The target is bacterial shikimate kinase: MARQSNLILVGFMGTGKTVVGQAAARTLGFTYVDTDDLIEQRAGKVIARIFAEDGEPHFRDLETDAIRSLASLDRHVVATGGGCVQRDENWQAMRQAGLVVCLAARPEVIYDRTRGETHRPLLQTPEPLARIRELLARRAPFYARADHTIDTSELTVDQVVACLLDLWNA

The starting nanobody, numbered sequentially along its chain, is: QVQLVESGGGLVQAGGSLRLSCAASGFIINVKHIAWFRRAPGKEREFVAAIRLKDGKTFYTDSVKGRFTISRDHAKNTVSLQMNSLRPEDTAVYYCATLNRDIYEFYWGQGTRVTVSA

Every structure and outcome here is computed, and none is measured.

The first design swaps I28->N and Y104->A in the binder. I28, in CDR1, has no steady contact, while Y104, in CDR3, lies against target E56 and R60 and hydrogen-bonds to R60 and Q86. How does its affinity compare with that of its parent, the starting nanobody?

Prediction: It outperforms the parent and takes its place. A104 meets target F51 and E56, and binder R101 gains target F59. A smaller residue may help CDR3 settle, though either swap could be responsible.

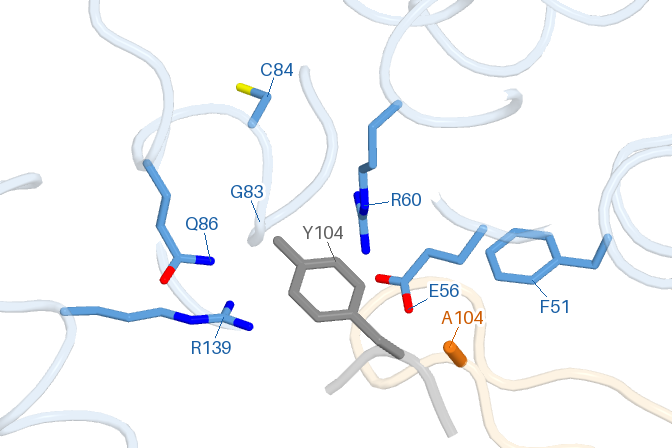
Y104->A near target F51, E56, R60 and Q86, with the old side chain gray, the new orange and target residues blue. Each close-up shows one of several predicted models, with close polar atoms joined by dashes; the discussion ignores those that don't recur across predictions.

Binder N30 touches target M13. Binder R101 forms salt bridges with target D36 and E63 but sits near the positive R60. Do N30->G and R101->V make a weaker or stronger partner?

Prediction: Stronger, it appears, and both swaps carry forward. G30 only grazes M13, while V101 nestles against target I47 and F59 and keeps a backbone hydrogen bond to R60. Nonpolar contact and less repulsion may outweigh the lost bridges.

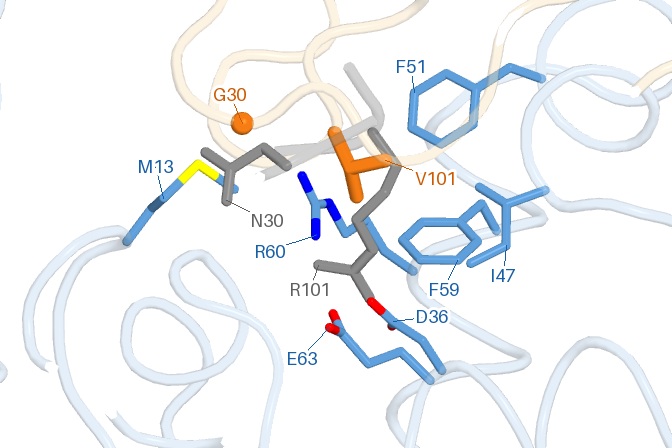
R101->V and N30->G with target M13, D36, I47, F59 and R60.

Binder H33 hydrogen-bonds to target E40 and leans on V46, and binder A104 meets target F51 and E56. Are H33->A and A104->Y likely to hurt the interaction?

Prediction: Yes, they likely hurt it, so the parent stays. A33 loses the E40 bond. Y104 reaches nothing new, and binder V101 lets go of target F59 and R60. Either loss could matter.

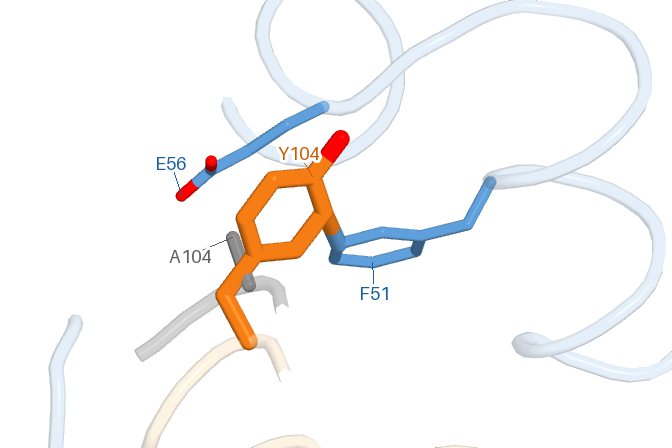
A104->Y beside target F51 and E56.

Now take G26->V and F106->V. Binder G26 just brushes target L123, while F106 in CDR3 rests on target A48 and F51. How does this design compare with the parent?

Prediction: It falls far short. V26 reaches target T118 and R120, but V106 has no lasting contact. Valine is probably too short to replace the aromatic ring.

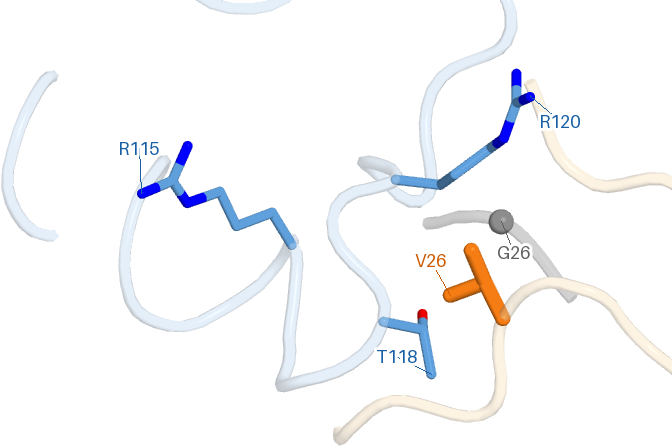
G26->V near target R115, T118 and R120, with the old binder overlaid on the new pose.

Suppose G26, scarcely touching target L123, takes the swap G26->A, while A50, against target V46 in the binder's CDR2 footprint, takes A50->T. Is this a weaker or stronger partner?

Prediction: Weaker, it appears. A26 gains target L122 and a backbone hydrogen bond to T118, but T50 hardly reaches V46 and binder F47 loses it. Threonine's branch may disturb the fit there.

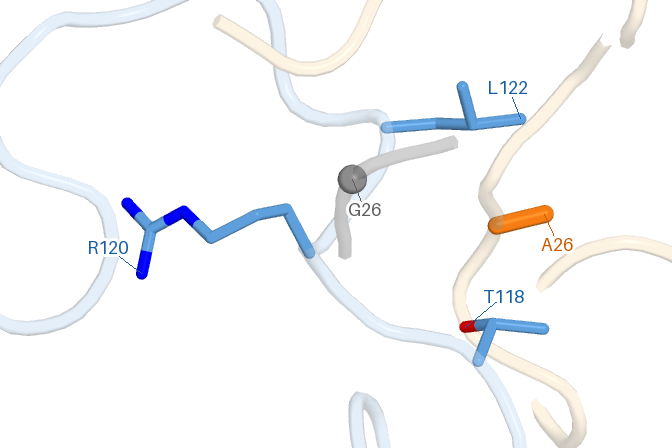
G26->A near target T118, R120 and L122, with the old binder superimposed on the new pose.

In CDR3, L99 covers target I47, A48 and F51, and V101 contacts target I47, F59 and R60. Would L99->Y with V101->L hurt binding?

Prediction: Yes, probably severely. Y99 retains only F51, L101 adds F51 but loses the backbone bond to R60, and binder A104 loses its contacts. The extra bulk plausibly pushes the loop out of place.

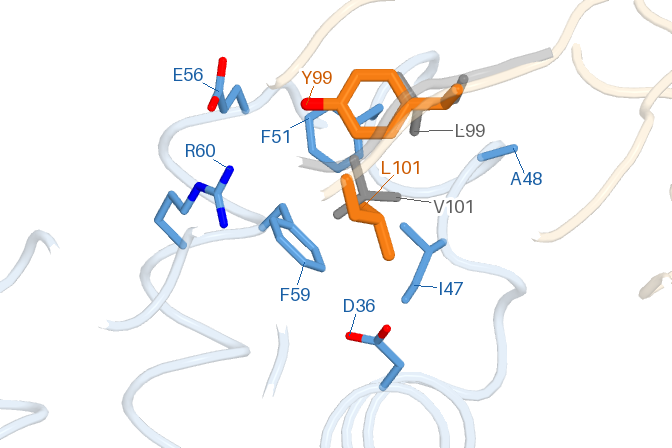
V101->L and L99->Y among target I47, A48, F51, F59 and R60.

Consider G30->V and F106->Y. Binder G30 skims target M13, and the F106 ring sits on target A48 and F51. Where does the affinity stand against the parent's?

Prediction: It falls short. V30 still only skims M13, while Y106 keeps the ring contacts and adds a hydrogen bond to the A48 backbone. The binder repositions, but the contacts themselves do not explain the loss.

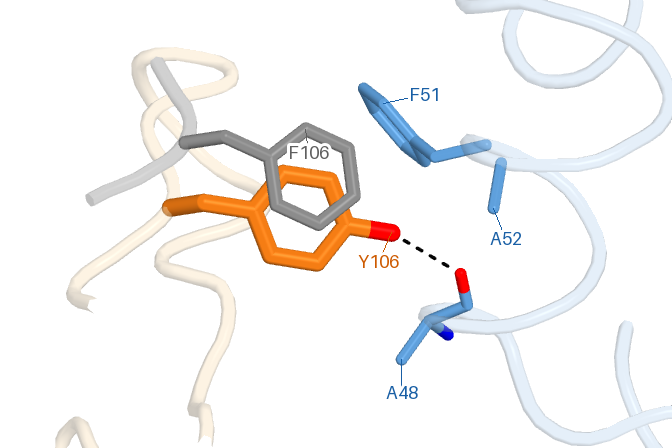
F106->Y beside target A48, F51 and A52.

Binder F27, in CDR1, lies among target Y111, T114, R115, P128 and I132. If F27->W accompanies F106->L, which replaces the ring over target A48 and F51, is binding weaker or stronger?

Prediction: Weaker, it seems. W27 gives up R115 and gains a hydrogen bond to T114, while L106 touches only target A52. Leaving A48 and F51 may be the cost.

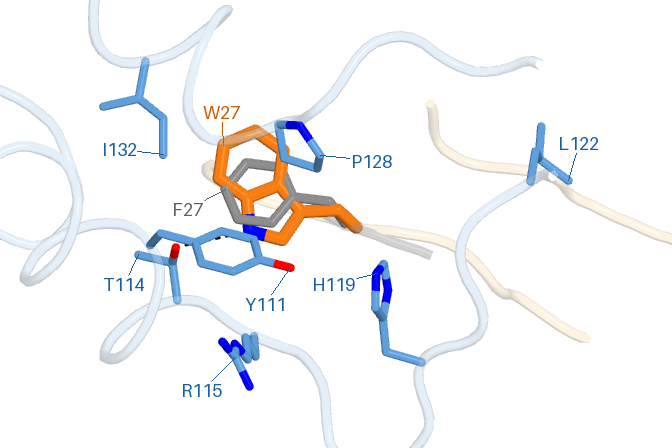
F27->W among target Y111, T114, R115, P128 and I132.

In the parent, G30 still grazes target M13 and F106 still covers target A48 and F51. Are G30->I and F106->R likely to harm the interaction?

Prediction: Yes, they likely do. The binder moves, and I30 reaches target M13, T114 and I132, but R106 meets only A52 and binder A50 loses target V46. A charged side chain seems a poor substitute on the nonpolar A48 and F51 patch.

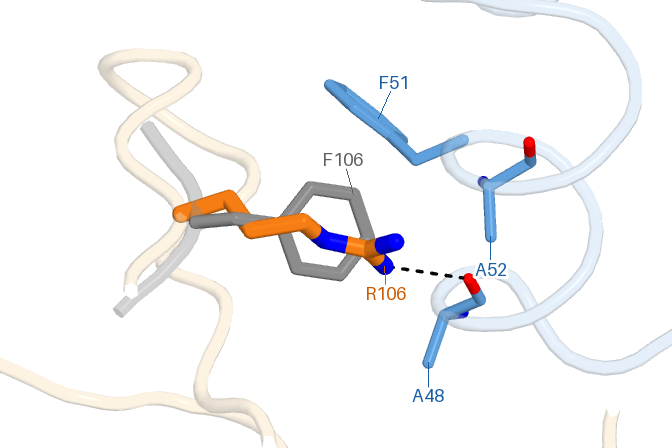
F106->R near target A48, F51 and A52.

Binder I29 contacts target M13, T114 and I132, and binder L99 contacts target I47, A48 and F51. How does a design with I29->D and L99->N measure up to the parent?

Prediction: It falls far below it. The binder sits differently, with D29 near target E117 and N99 holding only F51. Repulsion between like charges and a polar group on a greasy surface may both contribute.

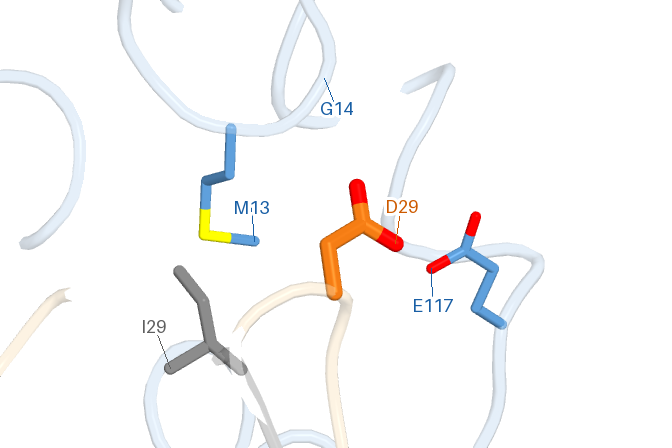
I29->D near target M13, G14 and E117, with the old binder laid over the new pose.

Within CDR1, I29->L replaces a residue touching target M13, T114 and I132, and H33->R replaces one that hydrogen-bonds to target E40 and touches V46. Is the result a weaker or stronger partner?

Prediction: Stronger, it appears, and this becomes the parent. R33 forms salt bridges with target D37 and E40 while keeping V46. L29 has no steady contact and binder K32 loses its bridge to target D36, so arginine's match to the acidic helix is the likelier explanation, though it is not tested alone.

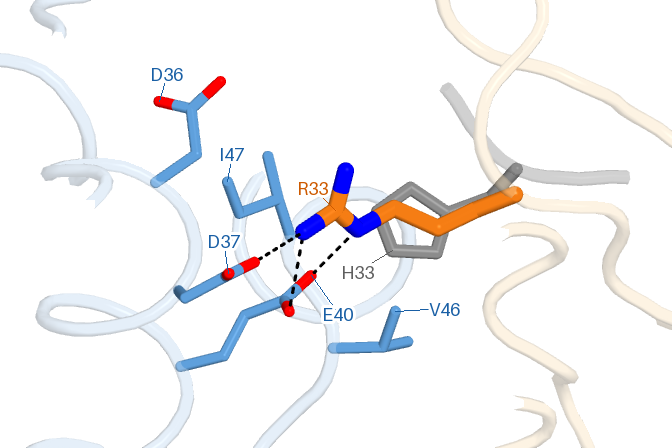
H33->R with target D37, E40 and V46.

Binder R52, in CDR2, also bridges to target D37 and E40, while binder N100 lightly touches target M13. Should we expect R52->S and N100->P to hurt?

Prediction: Yes, binding likely suffers. Neither new residue keeps a steady contact, and binder V101 loses its backbone bond to target R60. Serine lacks arginine's charge and reach, and proline may distort CDR3.

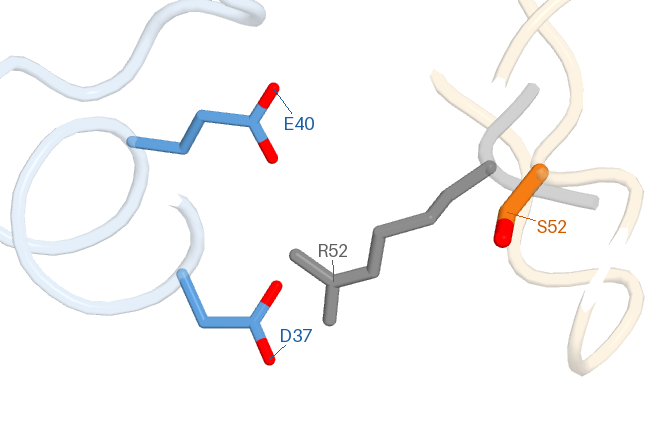
R52->S beside target D37 and E40.

Take R33->T with A104->Y. Binder R33 engages target D37, E40 and V46, and A104 sits against target F51 and E56. How does the affinity compare with the parent's?

Prediction: It falls far short. The binder changes position, T33 holds nothing steadily, and Y104 lies on target F51 and R60. Losing the salt bridges probably matters, although tyrosine may share the blame.

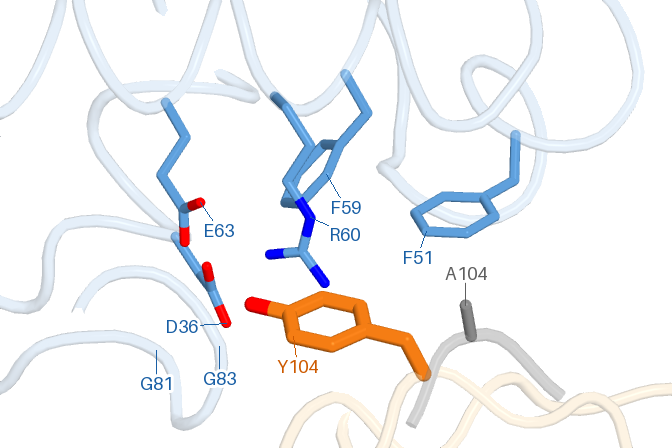
A104->Y among target F51, F59, R60 and E63.

What of R33->Y with L99->D, where the arginine bridges to target D37 and E40 and the leucine covers target I47, A48 and F51? Is this partner weaker or stronger?

Prediction: Much weaker, it appears. In an altered pose, Y33 hydrogen-bonds to E40 and touches target V46 and A48, while D99 hardly meets I47 and A48. The likely trouble is positive charge withdrawn from an acidic patch and negative charge brought to a nonpolar one.

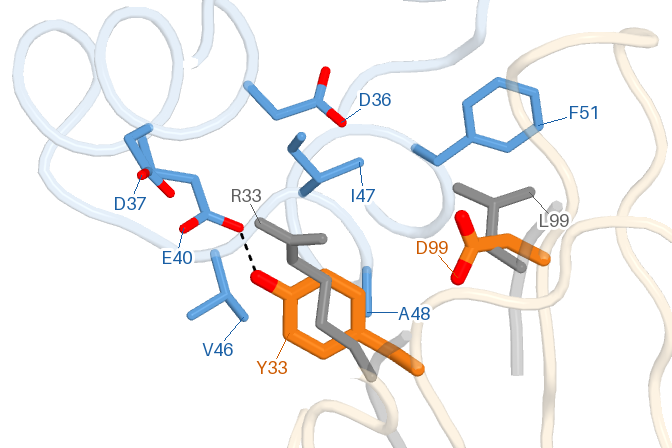
R33->Y and L99->D with target D37, E40, V46, I47, A48 and F51.

In CDR2, R52 pairs with target D37 and E40, and the binder's own F59 lies across target E40, K45 and V46. Would R52->H and F59->I damage the interaction?

Prediction: Yes, probably a great deal. The binder resettles, H52 only brushes E40, and I59 keeps just V46. Both side chains may be too short, and histidine is usually uncharged.

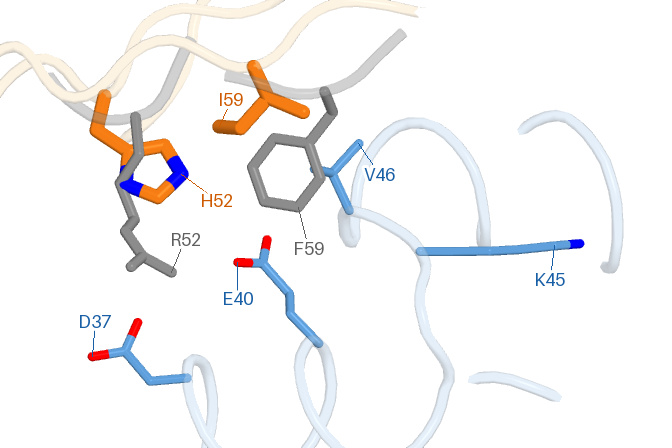
F59->I and R52->H near target D37, E40, K45 and V46.

Binder N28 touches target G116, and A104 touches target F51 and E56. With N28->I and A104->Y restoring the starting residues, how does the design compare with the parent?

Prediction: It falls short. I28 has no steady contact, yet Y104 spreads over target F51, E56, F59, R60 and G83, hydrogen-bonding to E63 and the G83 backbone. Losses elsewhere, including the backbone bond from binder V101 to target R60, may offset these gains.

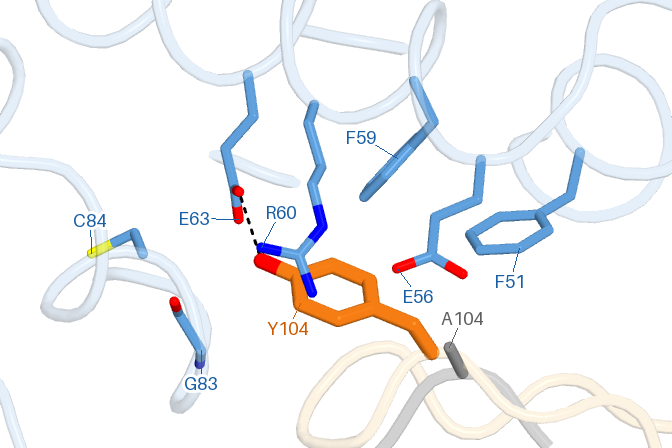
A104->Y among target F51, E56, F59, R60, E63 and G83.

The best design, predicted to bind far better than the start, carries I28->N, I29->L, N30->G, H33->R, R101->V and Y104->A: QVQLVESGGGLVQAGGSLRLSCAASGFNLGVKRIAWFRRAPGKEREFVAAIRLKDGKTFYTDSVKGRFTISRDHAKNTVSLQMNSLRPEDTAVYYCATLNVDIAEFYWGQGTRVTVSA

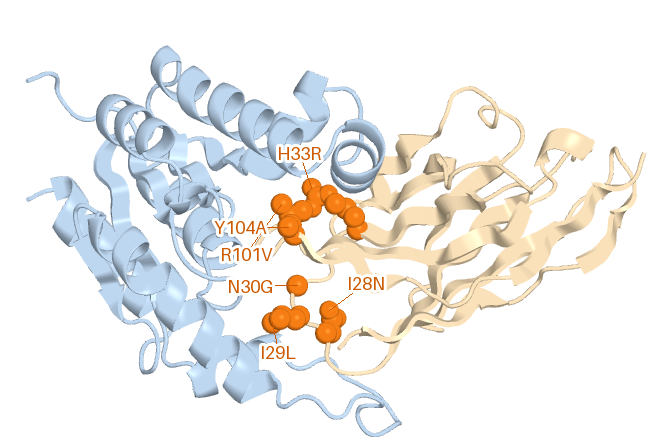
The final complex, with the target pale blue, the binder pale orange and side chains that differ from the start as orange spheres.

So what does this target want from a binder? Because the swaps come in pairs, each preference is an inference. The predictions favor long, positive side chains facing target D37 and E40, supplied by binder R33 and R52 alongside K54, with binder F47, A50 and F59 around target V46. Over target I47, A48, F51 and F59, they favor nonpolar CDR3 residues of fitting size: leucine at 99, valine at 101, alanine at 104 and phenylalanine at 106.

They disfavor designs that remove either arginine, put polar residues at 99, enlarge 99 and 101 together, replace F106, or bring an acid near target E117. Added contacts at binder positions 26, 30 or 104 do not ensure better predicted binding when others are lost.